The target is a DUF739 family protein from Dialister invisus.

Target sequence: MVNLKKLNQSIIQSGVKKEYIAKELGITSQALYNKLKGKVEFKVSEVYNISKILRLTQEDITSIFFTQNVEFKSTKKVR

Starting antibody Fv, its heavy and light chains each numbered sequentially: VH: QVQLQESGPGLVAPSQSLSITCTVSGFSLTNYHVNWVRQPPGKGLEWLGMILLLGDTLYNSALKSRLSISKDNSKSQVFLKMNSLHTDDTARYYCARDAGTSGLYWGQGTTLTVSS VL: DIVLTQSPASLSASVGETVTITCRASGNIGKNVAWYQQKQGKSPQLLVYYASNLADGVPSRFSGSGSGTQYSLKINSLQPEDFGSYYCQHMSPYSVTFGGGTKLEIK

The predicted pose of the binder on its target:
Amino acid sequence: MVNLKKLNQSIIQSGVKKEYIAKELGITSQALYNKLKGKVEFKVSEVYNISKILRLTQEDITSIFFTQNVEFKSTKKVR
Amino acid sequence: QVQLQESGPGLVAPSQSLSITCTVSGFSLTNYHVNWVRQPPGKGLEWLGMILLLGDTLYNSALKSRLSISKDNSKSQVFLKMNSLHTDDTARYYCARDAGTSGLYWGQGTTLTVSS
Amino acid sequence: DIVLTQSPASLSASVGETVTITCRASGNIGKNVAWYQQKQGKSPQLLVYYASNLADGVPSRFSGSGSGTQYSLKINSLQPEDFGSYYCQHMSPYSVTFGGGTKLEIK
Repeated sequence: MVNLKKLNQSIIQSGVKKEYIAKELGITSQALYNKLKGKVEFKVSEVYNISKILRLTQEDITSIFFTQNVEFKSTKKVR
Repeated sequence: QVQLQESGPGLVAPSQSLSITCTVSGFSLTNYHVNWVRQPPGKGLEWLGMILLLGDTLYNSALKSRLSISKDNSKSQVFLKMNSLHTDDTARYYCARDAGTSGLYWGQGTTLTVSS
Repeated sequence: DIVLTQSPASLSASVGETVTITCRASGNIGKNVAWYQQKQGKSPQLLVYYASNLADGVPSRFSGSGSGTQYSLKINSLQPEDFGSYYCQHMSPYSVTFGGGTKLEIK
């Protein structure tokens, strides 16, 4: 569902501190850490807000938050 | 090919309002953010504000009370409006495609002169 | 709000020289820095993004570097077409900030 590697890379490239992201999402730094490690899913509102904070393009949003559903469907090309 | 073209009135009297249109091609306004930046003659670049791909706007806090940015995705147009013009608003006005940390791609700019 | 201070404000150099322009941020900006070249009468053009990545088509004599609050644009072996103005830029979640610019003139 979420490409956590690309998401973490986008956070690094933006220069925005994770503490700031957590504050803007209305969650603790630990809760954000758990989401970034894949232990807890992102809420829809969190996906929207983090995309805004990081200035993501539509291509970035799609590749980070929606790629996994498309990837499994595209294995119809033969695995 | 990505292109942005600004179109505005050229000359406006003080106290009036400015409307500038940025027409884009080669990309969709649903995929990229767009910034407005101005440059007074012989001076540096001043960010005015932006519209995000999902429609939210951000403004230079010093100018926010006078600015409004909007867009029409279907017409590939972004609009800048500025009220209460004075001669210090004389500048070249640019729109620019924003891909986040990958930087800005600029239009040609259009010159606004505010004069009696 | 982040403030970017460019130095020098103007610089005279000869063709073939190497010059360095600096951009100091009022706080850590995490390499989220871009550099633009603006030739007389033209719009700005992207040179460098993410502090050190060259934009497509930019000659390899341009390079960017830095971390934290200190960033630099270096131009090796200046060419006649390199004279003009240079601006650094940072994006934050709320705004875009430009440095004051550096005018590079032929000596």

Every structure and outcome here is a computed prediction, with no measurement of affinity behind it.

Q: What happens when heavy Asp56 goes to Trp and light Tyr94 to Ile?

A: The pair brings a large predicted loss. Heavy Asp56, in CDR-H2, starts out hydrogen-bonded to target Tyr48 and salt-bridged to target Lys52. Trp cannot supply that negative charge, and the antibody settles into a different pose, with the indole against target Tyr20 and Lys23. In CDR-L3, light Tyr94 gives up its contact with target Tyr20 and its hydrogen bond to target Glu24, while Ile only grazes target Val16. This round cannot divide the blame between the edits.

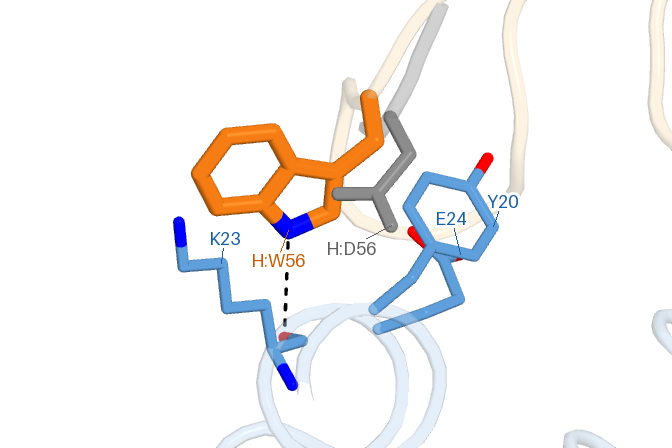
Heavy Asp56 to Trp near target Tyr20, Lys23 and Glu24, the old binder laid onto the new pose, with the old side chain gray, the new one orange and target residues blue. Dashes in these pictures mark polar contacts in a single prediction; the text goes by what most predictions agree on, which may be fewer bonds.

Q: And heavy Asp56 to Ile, on its own?

A: This is computed to be strongly unfavorable. The pose changes again: Ile lies against target Tyr20, Lys23 and Glu24, with a backbone hydrogen bond to the last. These contacts apparently cannot replace the carboxylate's hold on target Tyr48 and Lys52.

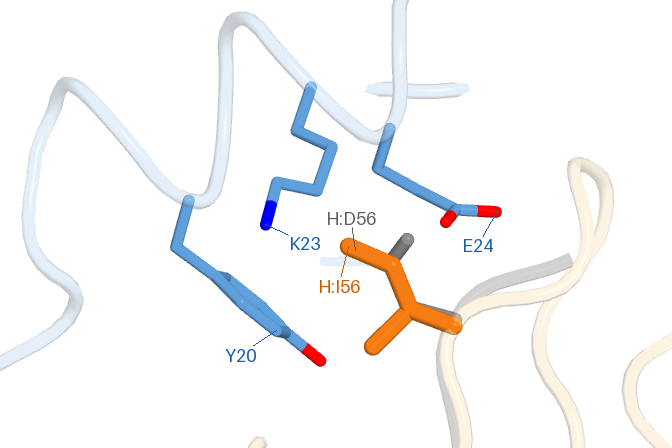
Heavy Asp56 to Ile with target Tyr20, Lys23 and Glu24, the old binder laid onto the new pose.

Q: How does a polar edit, heavy Asp56 to Gln, fare?

A: The predicted loss is large, and no reliable binding arrangement emerges. Gln can hydrogen-bond, but it is longer than Asp and neutral. All three replacements remove the charge, which suggests that the salt bridge to target Lys52 helps fix the pose. The starting sequence remains the working design.

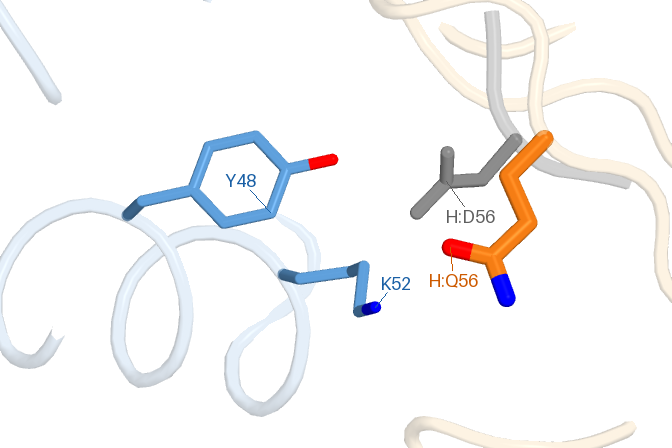
Heavy Asp56 to Gln with target Tyr48 and Lys52, the variant laid onto the earlier pose.

Q: What about heavy Leu54 to Phe, in the same loop?

A: Here we get a predicted gain. Leu rests against target Tyr48 alone, whereas Phe also reaches target Ser51, Lys52 and Ile61, all in helices. The broad, flat ring probably covers this patch more fully, including the nonpolar stem of the lysine. Heavy Phe54 joins the working design.

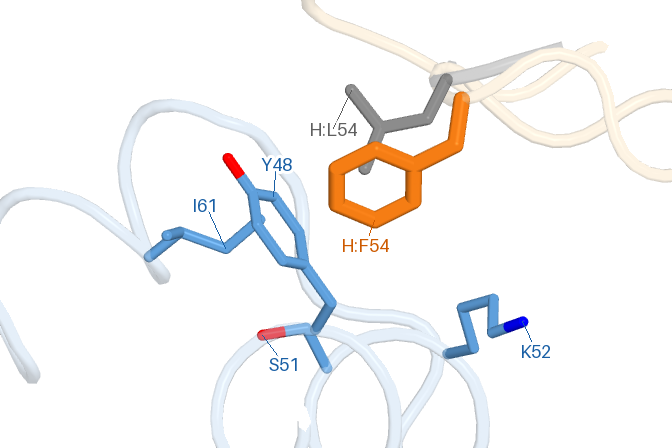
Heavy Leu54 to Phe with target Tyr48, Ser51, Lys52 and Ile61.

Q: What follows from light Pro93 to Asp?

A: A large predicted loss follows. This CDR-L3 proline nestles against target Val16, Tyr20 and Ile53, and its backbone hydrogen-bonds to target Arg55. Asp keeps only a faint touch on that arginine. Elsewhere, heavy Phe54 leaves target Ser51 and Lys52, and light Asn32 loses its hydrogen bond to the backbone of target Ser14. A charge likely suits this hydrophobic patch poorly, and the loop may also miss proline's rigidity.

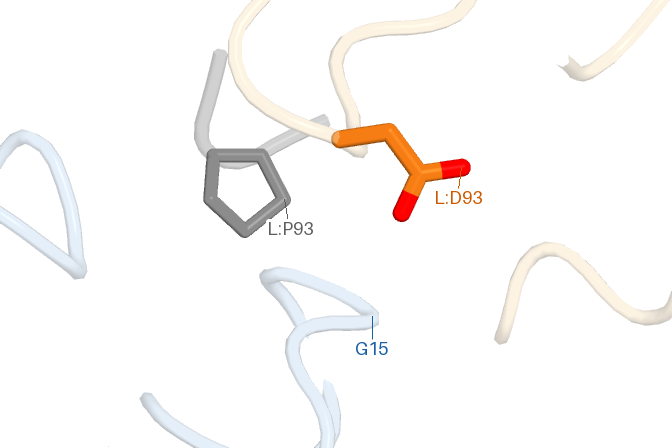
Light Pro93 to Asp with target Gly15, the old binder laid onto the new pose.

Q: Suppose heavy His33 and light Tyr94 both go to Trp?

A: The combination is computed to be highly unfavorable, and the antibody cannot be placed with confidence. Heavy His33, in CDR-H1, normally lies against target Arg55 and hydrogen-bonds to the target backbone there and at Leu56. Light Tyr94 normally bonds to target Glu24. Bulky indoles might crowd either site, but neither edit is tested alone.

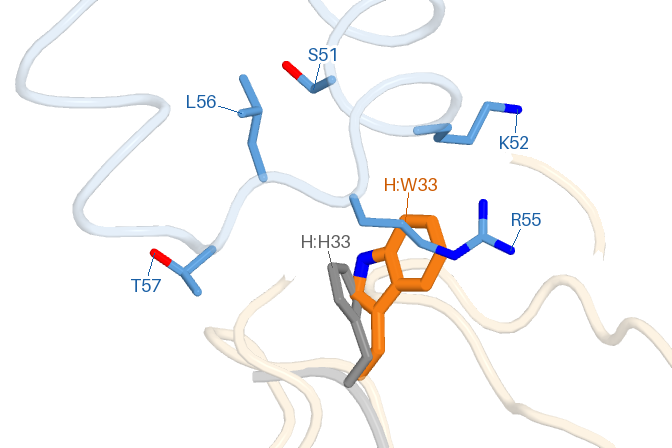
Heavy His33 to Trp with target Ser51, Lys52, Arg55, Leu56 and Thr57, the variant laid onto the earlier pose.

Q: What do heavy Leu52 to Tyr and heavy Asp98 to Glu do together?

A: They are computed to be favorable. Tyr leans on target Lys52, as Leu did. Heavy Asp98, in CDR-H3, forms a salt bridge with target Arg55 in the starting design, but in the working design it merely skims target Thr57. Glu restores the bridge, plausibly through its longer reach. Meanwhile, heavy Met50 loosens from target Arg55, and heavy Thr101 from target Gln13. Neither edit can take sole credit, and both enter the working design.

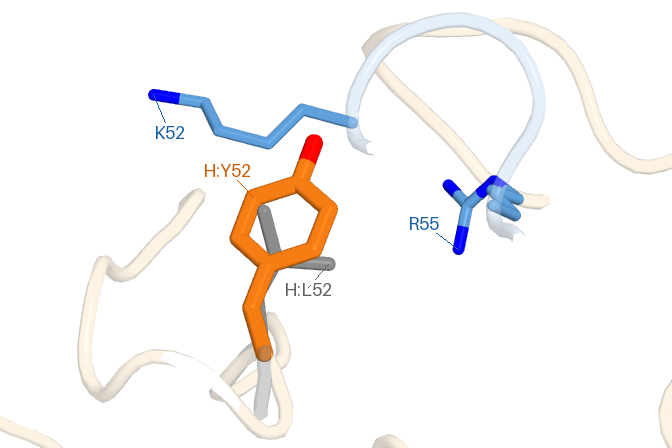
Heavy Leu52 to Tyr with target Lys52 and Arg55.

Q: Next comes heavy Gly100 to Thr. What is the effect?

A: Predicted binding is essentially unchanged. Both residues only brush target Thr57 and Asp60, so this CDR-H3 position seems to have room for a small side chain without profiting from it. Gly stays.

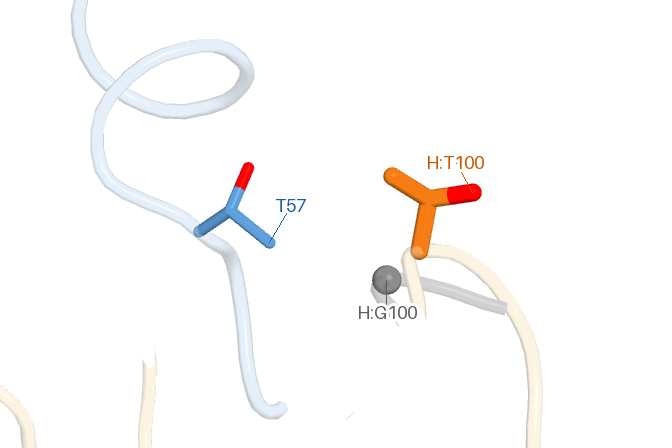
Heavy Gly100 to Thr with target Thr57.

Q: What if light Tyr94 goes to Phe?

A: The edit is computed to be neutral. Removing the hydroxyl ends the hydrogen bond to target Glu24, while the ring stays against target Tyr20. That bond appears dispensable, perhaps because water can satisfy the glutamate equally well. The working design keeps Tyr.

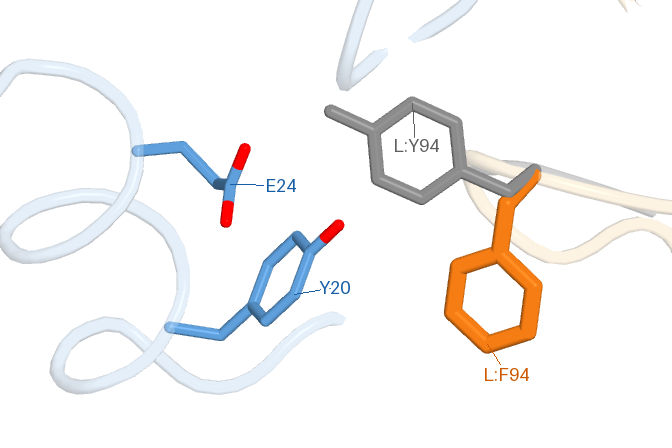
Light Tyr94 to Phe with target Tyr20 and Glu24.

Q: And its neighbor, light Ser95 to Gln?

A: There is no appreciable predicted change. Ser hydrogen-bonds through its backbone to target Arg55, whereas Gln makes only glancing contact. The contacts do not explain why losing this bond costs so little. Ser is retained.

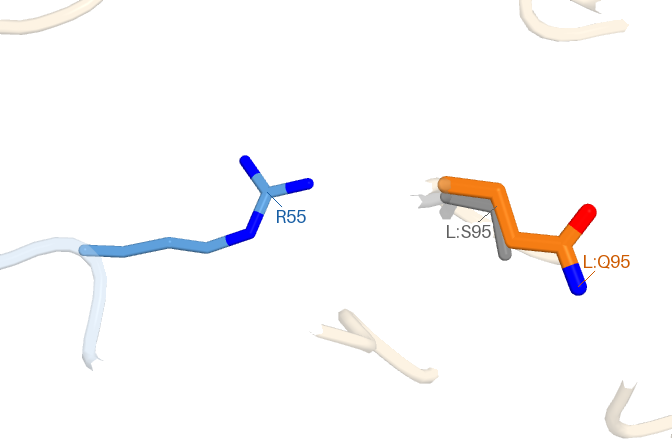
Light Ser95 to Gln with target Arg55.

Q: Where does light Tyr94 to Leu take us?

A: Predicted binding stays about level. Leu has neither the ring nor the hydrogen bond to target Glu24, and it just grazes target Tyr20 and Arg55. Even aromaticity seems optional here, though Leu offers no reason to replace Tyr.

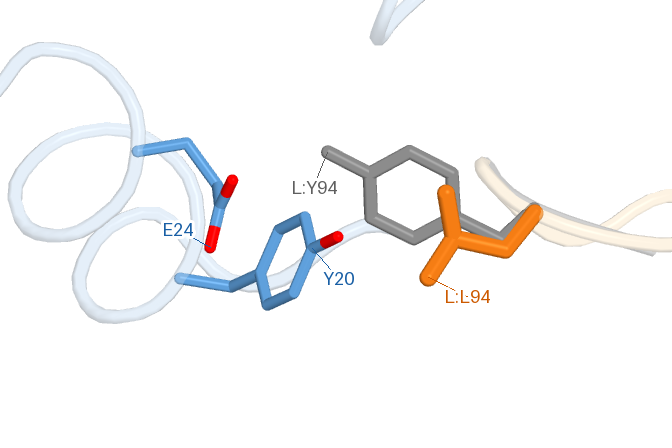
Light Tyr94 to Leu with target Tyr20 and Glu24.

Q: How about heavy His33 to Asn, together with light Tyr94 to Phe?

A: The pair is computed to make little difference and is not carried forward. His lies against target Arg55 and bonds to the backbone of target Leu56; the smaller Asn only skims both. Phe loses the bond to target Glu24 and sits loosely by target Tyr20 and Arg55. Both sites evidently accept these smaller residues, which fits crowding as a possible cause of the double Trp result.

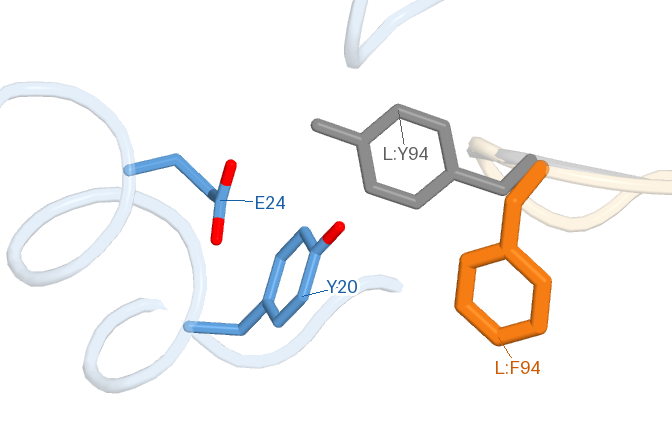
Light Tyr94 to Phe with target Tyr20 and Glu24.

Q: What comes of light Tyr50 to Ser?

A: Neither a gain nor a loss is predicted. The CDR-L2 ring rests on target Gln13, while the short Ser makes no lasting contact. That packing probably contributes little, and the working design stands.

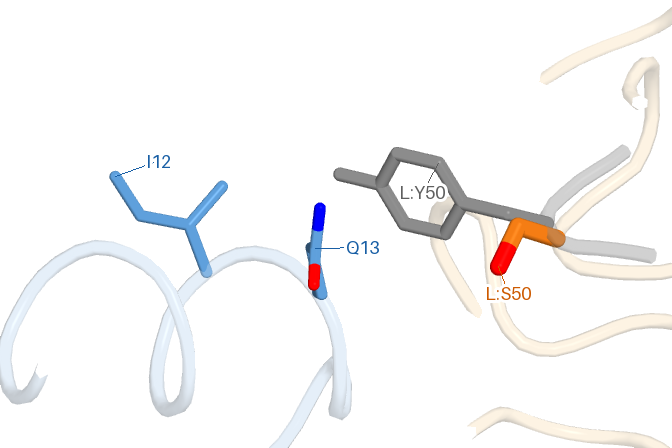
Light Tyr50 to Ser with target Ile12 and Gln13.

Q: And heavy Tyr32 to His?

A: The computed outcome hardly moves. Tyr, in CDR-H1, presses on target Thr57, which the smaller, more polar His only brushes. A close fit seems unnecessary here, and Tyr remains.

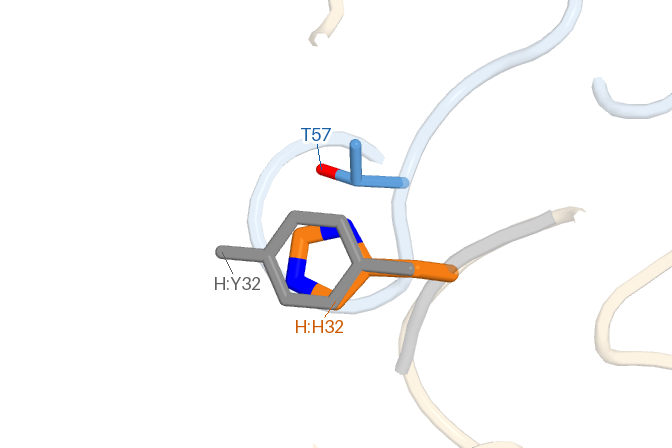
Heavy Tyr32 to His with target Thr57.

Q: What happens when heavy Asn35 and heavy Met50 both go to Trp?

A: The result is a large predicted loss. Both original residues lightly touch target Arg55. Heavy Trp50 now lies against it, while heavy Trp35 makes no steady contact with the target. Heavy Tyr52 gains a hydrogen bond to the backbone of target Ser51, but heavy His33 loses its bond to target Leu56, heavy Leu53 leaves target Gln58, and heavy Phe54 leaves target Ser51. The added bulk may displace the neighboring loops, though we cannot say which edit is responsible.

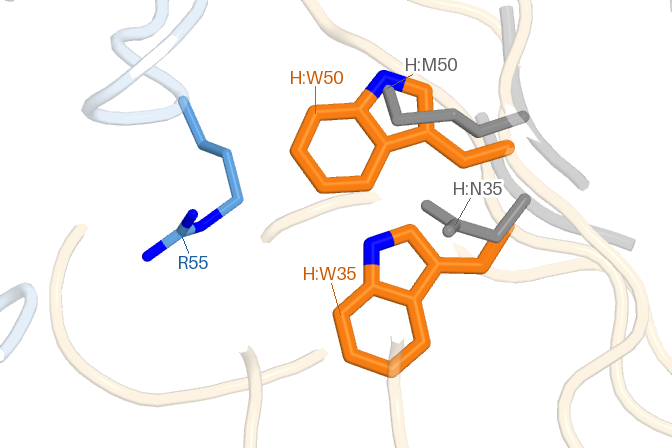
Heavy Met50 to Trp and heavy Asn35 to Trp with target Arg55.

The best design overall carries heavy Leu52 to Tyr, Leu54 to Phe and Asp98 to Glu. It shows a large predicted gain over the start, and its interface is modelled with confidence.

Final sequence: VH: QVQLQESGPGLVAPSQSLSITCTVSGFSLTNYHVNWVRQPPGKGLEWLGMIYLFGDTLYNSALKSRLSISKDNSKSQVFLKMNSLHTDDTARYYCAREAGTSGLYWGQGTTLTVSS VL: DIVLTQSPASLSASVGETVTITCRASGNIGKNVAWYQQKQGKSPQLLVYYASNLADGVPSRFSGSGSGTQYSLKINSLQPEDFGSYYCQHMSPYSVTFGGGTKLEIK

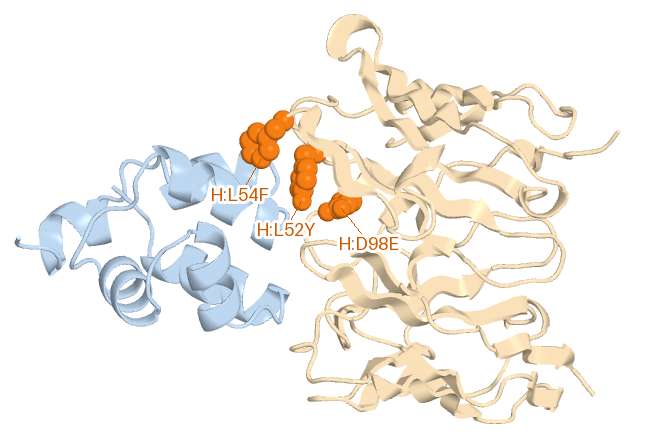
The whole final complex, target pale blue and binder pale orange, with side chains that differ from the start as orange spheres.

So what does this target want? Around target Tyr48 and Lys52, the predictions favor a short acidic side chain at heavy 56 and an aromatic ring at heavy 54 that extends to target Ser51 and Ile61. They favor heavy Tyr52 and Glu98 as a pair, the ring against target Lys52 and the carboxylate bridging to target Arg55. On the hydrophobic patch of target Val16, Tyr20 and Ile53, they favor keeping light Pro93.

Heavy 32, 33 and 100 and light 50, 94 and 95 tolerate some substitutions without predicted benefit. The things to avoid, by these predictions, are removing the charge at heavy 56, putting Asp at light 93, and introducing paired tryptophans at heavy 35 and 50, or at heavy 33 and light 94.